Scientist: The target is the Gnk2-homologous domain of Arabidopsis thaliana cysteine-rich repeat secretory protein 1: DQGPFVTWTSYDTTLYQFYFINTVEYRMDRLIQEAYSSSSYFAEETYHVSYLGEVYDLNGLVQCTPDLNQYDCYRCLKSAYNETKDCCYGKRFALVYSSNCMLTYKATFL

The starting binder is an antibody Fv: VH: EVQLVQSGAEVKKPGSSVKVSCKASGGTSKVYYISWVRQAPGQGLEWMGGIFPFLDVANYAQKFQGRVTITADESTSTAYMELSSLRSEDTAVYYCARTDFFRSRGFIWGQGTLVTVSS VL: NFMLTQPHSVSESPGKTVTISCTRSSGSIGGSYVYWYQQRPGSAPTTVIYRNSKRPSGVPDRFSGSIDSSSNSASLTISGLKTEDEADYYCQSFDRSTKYFVFGGGTKLTVL

Structure prediction before any mutation:
């Protein structure tokens, strides 16, 4: 029921890819936790990053369709995040969606 | 309900450019896709490309790569399509259309913009 | 990438049933959802079938959509044909590898 995902990403990376990857993992896990446990199945944030002179806002957004139960929403969003490890590792943005859920993040440099 | 309103008809000379606007009203999702689709007189629908305004990420059909530029302004909820180096075969109705992707009920179409290219 | 092929035209009498085919050239028809649009002269297209077989609110139940994996095609079926059904019909799908939206060539339905 997660269905095949469609993925979009950038060609560009951040300067400190390990720091970026760890930041994305932490922030997206928090958004996934927030989304599946809410009545709206939706969570978003803008997280400011400043690291060794590299400054950007990390925008994250996750959503499930309202007809999923909580477990299936969680599974869909976790599967979507895992897809980013294949398509989009270290890239400045990723968008992953299916018919059931959507997960996206992007770094917007100052 | 989502509604898309496009800019008015245009008459252009060959070699010039045209920029068509598409203003959205309604809708609640930040992440949606705006397509541009054209239809020459008596012909079928031809997808040109589109944009995710939230991500500021556009993609283009290979046929139009290099001649089309698609942009968006989130502050005015408006997407734009600019087609350069116009030729007579670019005479067509140009539609914008919105898709939300997951649980998509298909394209939600604007009213269309007639662009006529003639000398 | 793939193409979607439709007959150029079909015709049928009021009250009868017509089926418009949409054949995918490569990859499985079931690999992406199929959408059907109706376009009357001078108007923008409107959705009559989404996600293979579902009808939007306001579309009569005499419109139905289906998928056939053996012929690698989708079909739009209109039963109880009425003169107001006379229009052009387009199928549409999505190519996941190129991220292009793909339209069929369109079918002109004439109601005689």
């Amino acid at each position: 029921d997660q269905g095949p995902f469609v993925t979009w990403t950038s060609y560009d990376t951040t300067l400190y890819q390990f720091y970026f990857i760890n930041t994305v993992e932490y922030r997206m896990d928090r958004l996934i936790q927030e989304a599946y446990s809410s009545s709206s199945y939706f969570a978003e944030e803008t997280y400011h990053v400043s690291y060794l002179g590299e400054v950007y806002d990390l925008n994250g957004l996750v959503q499930c369709t309202p007809d999923l139960n909580q477990y299936d929403c969680y599974r869909c969003l976790k599967s979507a995040y895992n897809e980013t490890k294949d398509c989009c590792y270290g890239k400045r943005f990723a968008l992953v969606y299916s018919s059931n859920c959507m997960l996206t993040y992007k770094a917007t440099f100052l | 309900e989502v509604q898309l309103v496009q800019s008015g008809a245009e008459v252009k000379k060959p070699g010039s450019s045209v920029k068509v606007s598409c203003k959205a009203s309604g809708g609640t999702s930040k992440v949606y896709y705006i397509s541009w689709v054209r239809q020459a007189p008596g012909q079928g629908l031809e997808w040109m490309g589109g944009i995710f305004p939230f991500l500021d990420v556009a993609n283009y059909a290979q046929k139009f790569q290099g001649r089309v530029t698609i942009t968006a302004d989130e502050s005015t909820s408006t997407a734009y399509m600019e087609l350069s180096s116009l030729r007579s075969e670019d005479t067509a109705v140009y539609y914008c259309a919105r898709t939300d992707f997951f649980r998509s009920r298909g394209f939600i179409w604007g009213q269309g913009t007639l662009v006529t290219v003639s000398s | 990438n793939f193409m979607l092929t439709q007959p150029h035209s079909v015709s049928e009498s009021p009250g009868k049933t017509v089926t418009i085919s949409c054949t995918r050239s490569s990859g499985s028809i079931g690999g992406s959802y199929v959408y059907w649009y109706q376009q009357r002269p001078g108007s923008a297209p409107t959705t009559v079938i989404y996600r293979n077989s579902k009808r939007p609110s306001g579309v009569p139940d005499r419109f139905s959509g289906s998928i056939d994996s053996s012929s690698n095609s989708a079909s739009l079926t209109i039963s109880g044909l009425k003169t107001e059904d006379e229009a052009d019909y387009y199928c549409q799908s999505f190519d996941r590898s190129t991220k292009y939206f793909v339209f069929g060539g369109g079918t002109k339905l004439t109601v005689l």

Where do they meet?

Colleague: Mostly on the target's strands. Numbering is sequential along each chain; H: and L: mark the binder's heavy and light chains, and target residues have no prefix. CDR-H2 covers W8, F93, L95 and K106, CDR-H1 reaches E44, L61 and M102, CDR-H3 lies over Q63, T65 and Y97, and CDR-L3 meets the stretch from P4 to W8. None of these binders has been made or tested; structures and outcomes alike are predictions.

Scientist: The best design so far is our template. H:F102 rests against Q63, T65, S99 and M102. What consequence does H:F102I have for binding?

Colleague: Essentially none is predicted. Isoleucine touches just Q63 and C101, suggesting the ring is dispensable.

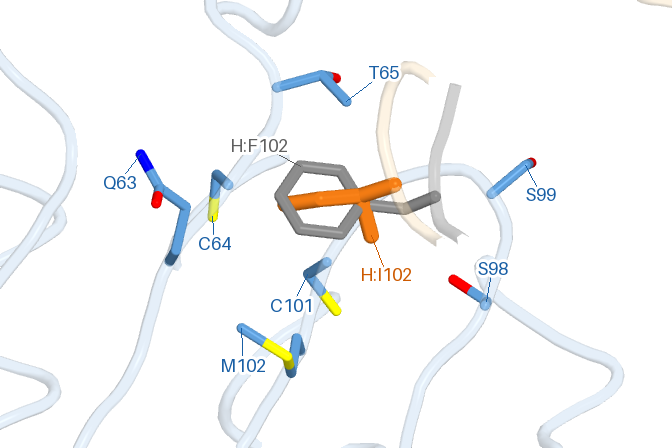
H:F102I near Q63 and C101, with the old side chain gray, the new one orange and target residues blue. Only one of the repeated predictions is pictured each time, with dashes for its possible hydrogen bonds; the text counts only contacts that most of the models share.

Scientist: Characterise the outcome of H:V57T, H:F101L, L:R96A and L:K99R. H:V57 touches F93, H:F101 touches Y97, L:R96 meets P4 and V6, and L:K99 meets V6, W8 and the T7 backbone.

Colleague: Predicted binding is about unchanged. Alanine only grazes V6, but the other replacements preserve contact with F93, Y97, T7 and W8, which may suffice.

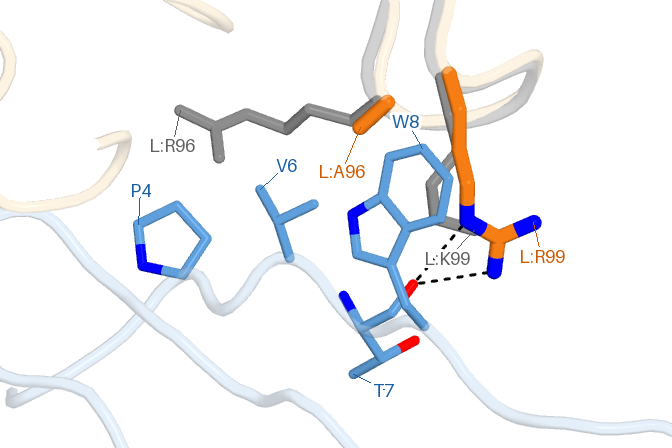
L:K99R and L:R96A beside P4, V6, T7 and W8.

Scientist: H:V31 sits against L61 and M102. True or false: a candidate with H:V31T, H:V57T, L:R96A and L:K99Q would outperform the template.

Colleague: False, they are expected to tie. H:T31 meets Q63 and M102, and L:Q99 keeps the T7 bond. H:T57 gains a hydrogen bond to K106 as H:F54 loses one, perhaps an even trade.

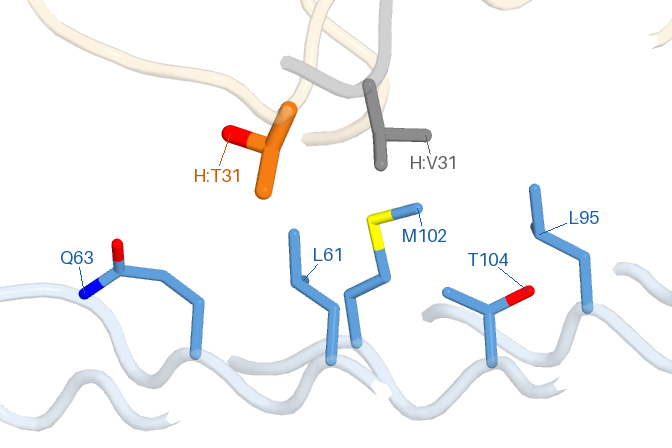
H:V31T among L61, Q63 and M102.

Scientist: Estimate whether H:V31T, H:F102G, L:K99R and L:Y100G together improve, impair or maintain binding. L:Y100 has no lasting target contact.

Colleague: They likely impair it, by the prediction. H:G102 bonds to the T65 backbone, but the ring's packing goes and H:F52 leaves W8. The glycines might loosen the loops, though no single edit can be blamed.

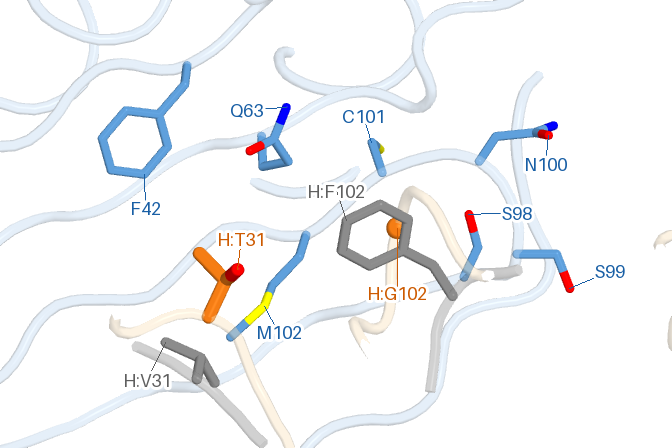
H:F102G and H:V31T near F42, Q63 and M102.

Scientist: Does H:F102E, putting a charge where the ring meets Q63 and M102, do anything to binding at all?

Colleague: Not really, it's modelled as neutral. The binder shifts and glutamate touches only Q63, so this position seems tolerant.

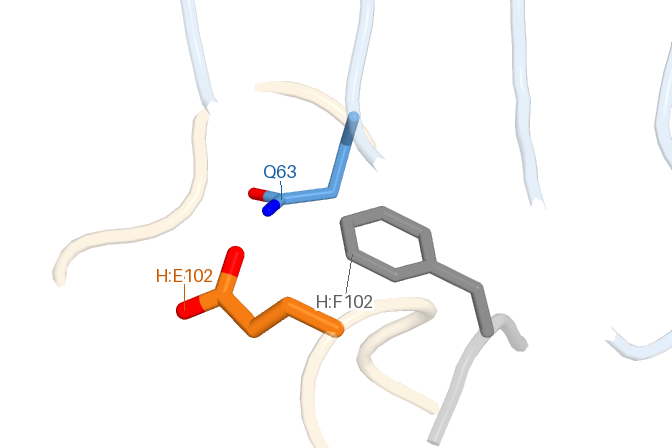
H:F102E beside Q63, with the old binder laid onto the new pose.

Scientist: Classify the candidate with H:P53Q, H:F102L, L:G31D and L:Y100G as affinity-enhancing, affinity-reducing or neutral. Of these residues, only H:F102 steadily touches the target.

Colleague: Neutral, as computed. Leucine meets Y97, S98 and S99 in a shifted pose. New bonds from the CDR-H1 backbone to Q63 may offset losing H:K30's salt bridge to E44.

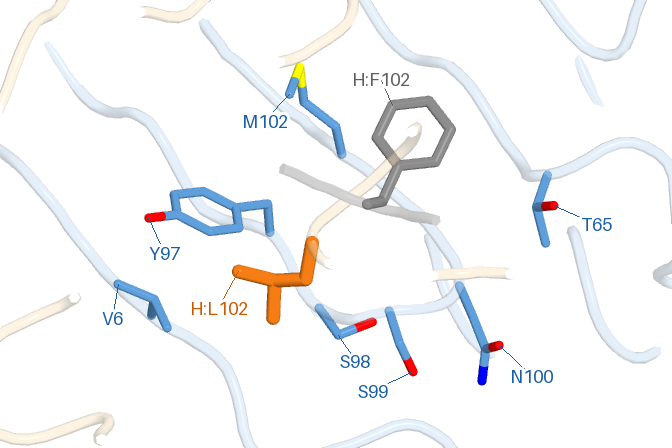
H:F102L near Y97, S98 and S99.

Scientist: L:K99 lies against V6 and W8 and bonds to the T7 backbone. What does L:K99V do?

Colleague: Predicted binding becomes stronger, and this becomes the template. Valine keeps only W8, while H:F52 gains M102 and H:F54 gains E44 and L61. The benefit may come from that resettling, since valine's own contacts don't explain it.

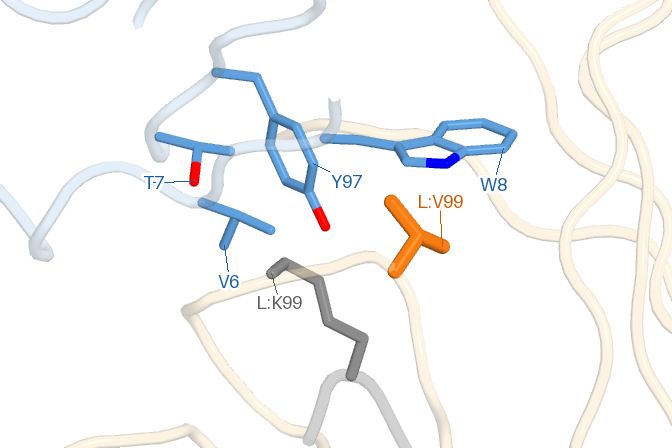
L:K99V beside V6, T7 and W8.

Scientist: Characterise H:V57Y, H:F101W, H:F102W and L:T98H. Now H:V57 touches W8, F93 and K106, the phenylalanines cover the patch around Q63, Y97 and M102, and L:T98 bonds backbone to backbone with T7.

Colleague: Greatly impaired binding is predicted. H:W101 takes over much of H:F102's site, H:W102 sits at T65 and P66, and L:H98 trades the T7 bond for W8. The added bulk may force the accompanying shift in pose.

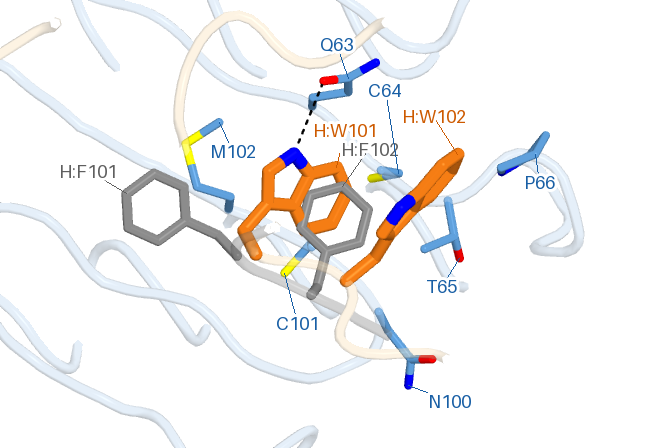
H:F101W and H:F102W near Q63, T65, P66 and M102.

Scientist: H:D56 bonds to K106 through its backbone. True or false: H:D56G would outperform the template.

Colleague: False, it is expected to underperform. Glycine only brushes K106, and H:F52 loses W8. Extra flexibility plausibly unsettles CDR-H2.

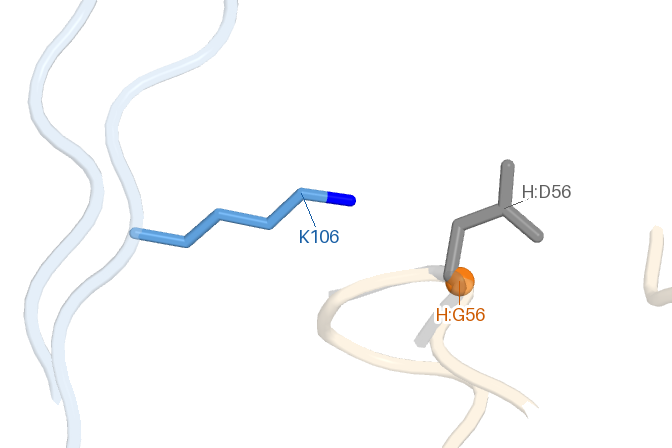
H:D56G beside K106.

Scientist: Estimate the effect of H:V31T, H:F52Y, H:F101L and L:R96A. H:F52 contacts W8, L95, M102 and T104; L:R96 contacts P4, V6 and the T7 backbone.

Colleague: They likely impair binding, by a large computed margin. H:L101 keeps its partners, but H:Y52 loses W8 and T104, H:T31 loses L61, and L:A96 retains only V6. These scattered losses may add up.

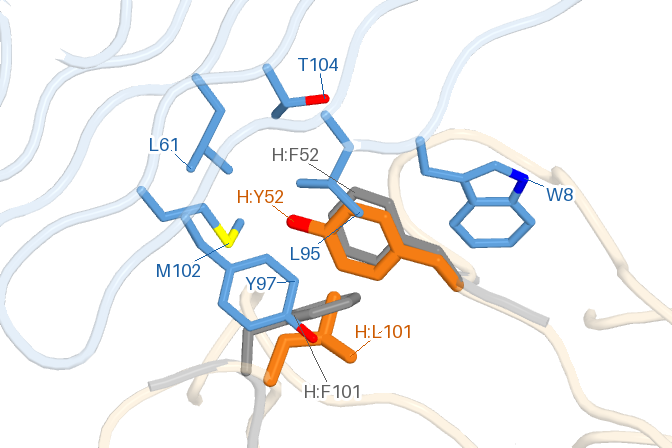
H:F52Y and H:F101L among W8, L95, Y97 and M102.

Scientist: Do H:V57F, L:Y33K, L:R96Y and L:T98L change anything? L:Y33 only grazes D1, while L:R96 and L:T98 both bond to T7.

Colleague: Yes, they weaken predicted binding. L:K33 forms a salt bridge with D67 and L:Y96 reaches Y97 through S99, but the binder shifts and H:F57 keeps only W8. Losing the T7 bonds and E44 salt bridge may outweigh the gains.

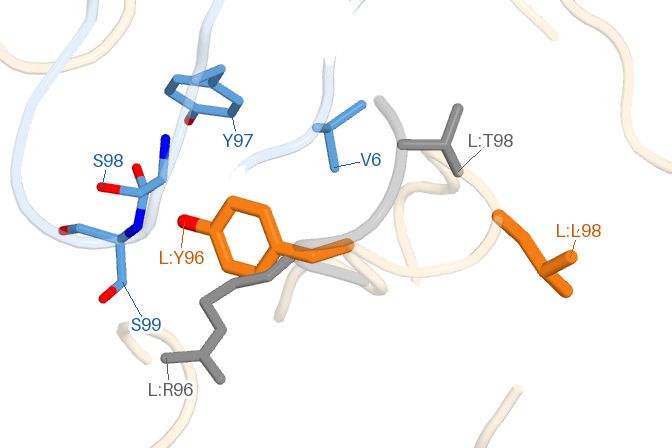
L:R96Y and L:T98L near V6, Y97 and S99, with the old binder laid onto the new pose.

Scientist: Classify the candidate with H:V57F, H:A58I, L:R96L and L:S97H. H:A58 lightly touches W8, and L:S97 lightly touches T7.

Colleague: Strongly affinity-reducing, in the prediction. L:L96 moves to Y97, L:H97 meets P4, and H:I58 has no steady partner. H:F57 again lacks F93 and K106 in a shifted pose, so a ring may fit poorly there.

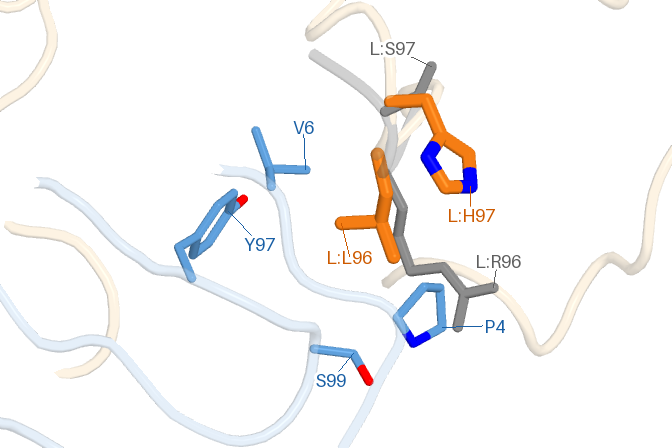
L:R96L and L:S97H near P4 and Y97, with the old binder laid onto the new pose.

Scientist: What follows from H:K30R, H:T99S, H:F102A and L:V99K? H:K30 pairs with E44, H:T99 has no steady contact, H:F102 spans the Q63 patch, and L:V99 touches W8.

Colleague: Modelled binding becomes weaker. Arginine keeps the salt bridge and lysine regains T7, but alanine merely skims the surface and the pose moves. Undoing the helpful valine may contribute.

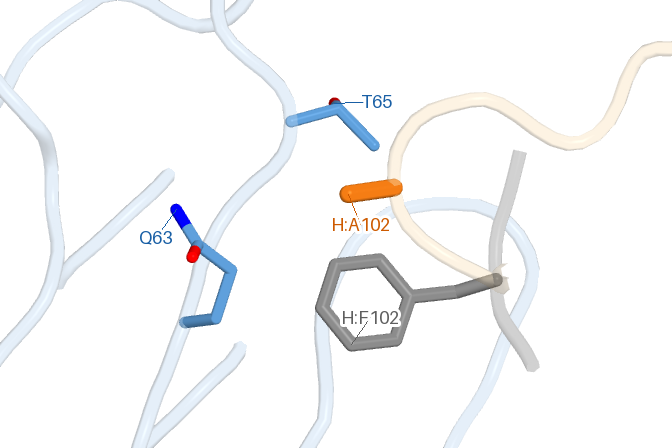
H:F102A near Q63 and T65, with the old binder laid onto the new pose.

Scientist: Characterise H:F52Y, H:L55F, H:F102G and L:V99K. H:L55 contacts N59, F93, T104 and K106.

Colleague: Improved binding is predicted, and all four edits enter the template. The binder shifts, with H:F55 across F93, L95, T104 and K106, H:Y52 on W8 and L95, and H:K30 leaving E44 for N59. The other three edits also occur in losing candidates, so a ring on that largely hydrophobic patch is a tempting explanation, but it isn't isolated.

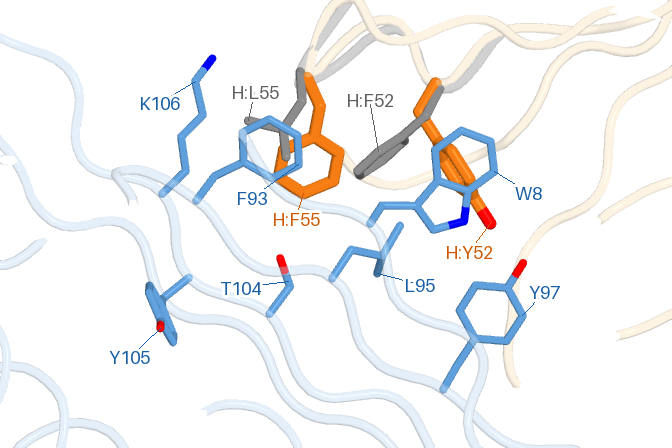
H:L55F and H:F52Y among W8, F93, L95 and K106, with the old binder laid onto the new pose.

Scientist: True or false: H:Y52Q, H:V57F, L:Y33N and L:R51T would beat this template. L:Y33 rests on S99, and L:R51 touches T65, pairs with D67 and bonds to the S99 backbone.

Colleague: False, the candidate is expected to fall far short. L:T51 keeps only S99, H:Q52 loses L95, H:F57 loses F93, and L:N33 makes only faint contact. Both the lost charge pair and the thinner packing probably matter.

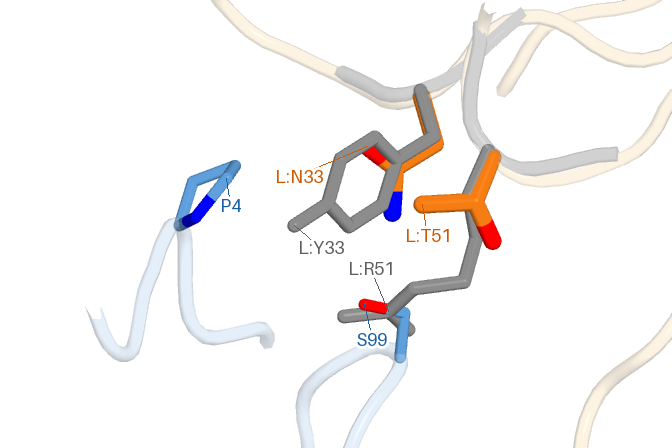
L:R51T and L:Y33N near P4 and S99.

Scientist: Estimate the effect of H:K30R, H:G102S, L:Y33D and L:R96A. H:K30 bonds to N59, H:G102 grazes T65 and P66, and L:R96 touches V6 and bonds to P4 and S99.

Colleague: They likely impair binding severely, as modelled. Each replacement makes only glancing contact, and H:F101 loses T65, S99 and N100. Weakened packing around S99 is a possible cause.

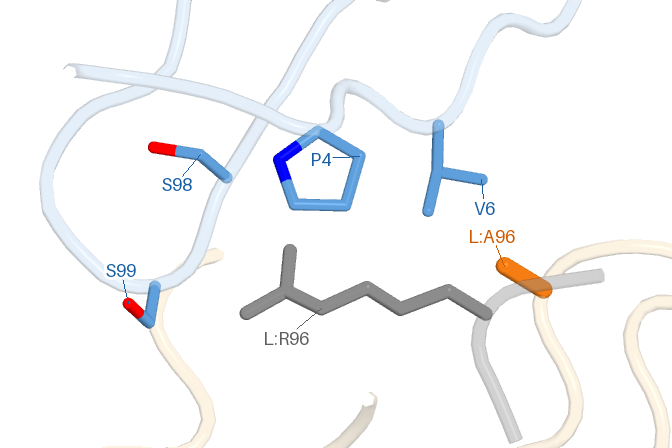
L:R96A near P4, V6 and S99.

Scientist: Do H:K30R, H:Y33R, H:T99D and L:R96A do anything? Neither H:Y33 nor H:T99 steadily touches the target.

Colleague: Yes, they slightly strengthen predicted binding, and all four carry forward. H:R33 bonds to Y97, and H:Y52 gains hydrogen bonds to W8 and Y97. H:R30 keeps N59, L:A96 touches P4, and H:D99 has no steady partner. The network around Y97 may supply the gain, though the edits can't be separated.

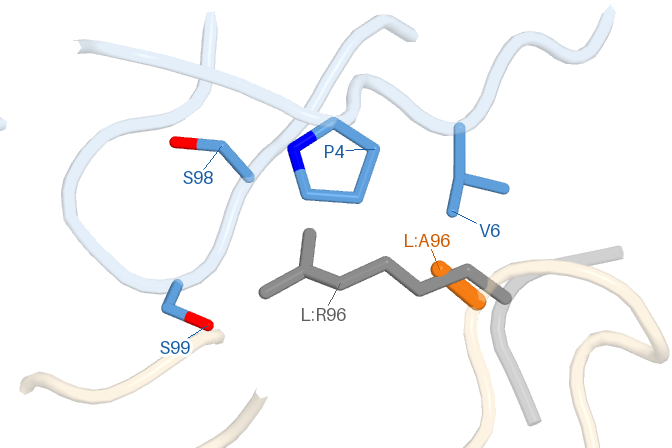
L:R96A beside P4, V6, S98 and S99.

Scientist: H:G102 now just brushes T65 and S99. How would you classify H:G102F?

Colleague: Neutral for predicted affinity, so glycine stays. The ring covers Q63 through T65 and S99 through C101, but the hydrogen bonds from H:R33 to Y97 and H:Y52 to W8 disappear, perhaps cancelling the benefit.

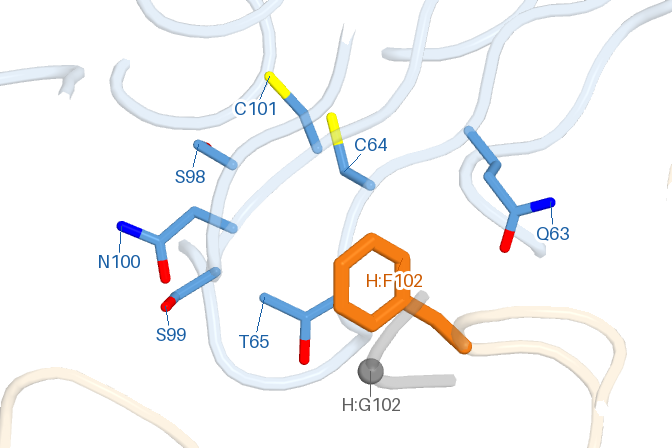
H:G102F among Q63, T65, S99 and C101.

Scientist: Which design is best overall?

Colleague: The one carrying H:K30R, H:Y33R, H:F52Y, H:L55F, H:T99D, H:F102G and L:R96A, with L:K99 restored. It is predicted to bind far better than the start, through a confidently modelled interface: VH: EVQLVQSGAEVKKPGSSVKVSCKASGGTSRVYRISWVRQAPGQGLEWMGGIYPFFDVANYAQKFQGRVTITADESTSTAYMELSSLRSEDTAVYYCARDDFGRSRGFIWGQGTLVTVSS VL: NFMLTQPHSVSESPGKTVTISCTRSSGSIGGSYVYWYQQRPGSAPTTVIYRNSKRPSGVPDRFSGSIDSSSNSASLTISGLKTEDEADYYCQSFDASTKYFVFGGGTKLTVL

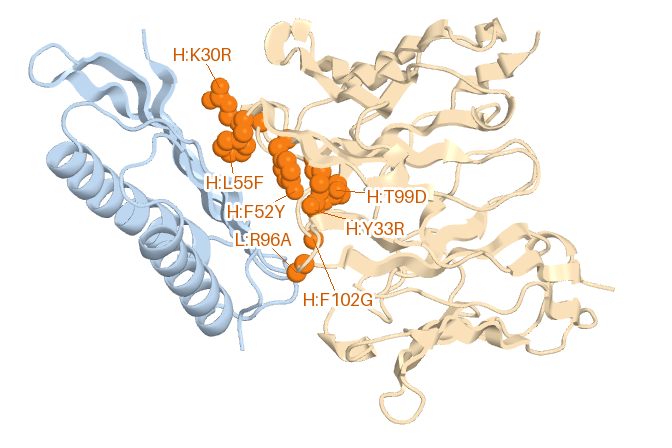
The final complex, with the target pale blue, the binder pale orange and side chains that differ from the start as orange spheres.

Scientist: So what does this target want from a binder?

Colleague: The predictions favor an aromatic CDR-H2 on the strands: H:Y52 at W8, L95 and Y97, H:F54 at N59 and K106, and H:F55 across F93, L95 and T104. Hydrophobic H:V31 and H:F101 cover M102. Long basic side chains supply polar contacts around them, with H:R33 at Y97, H:R103 at the backbone of S40, Y41 and C64, L:R51 at D67, and L:K99 at T7, although valine does better there in the starting design. Position H:102 needs no large side chain.

They disfavor glycine at H:56. On the less certain evidence of combined edits, they also disfavor rings at H:57, paired tryptophans in CDR-H3, and replacing L:Y33 or L:R51.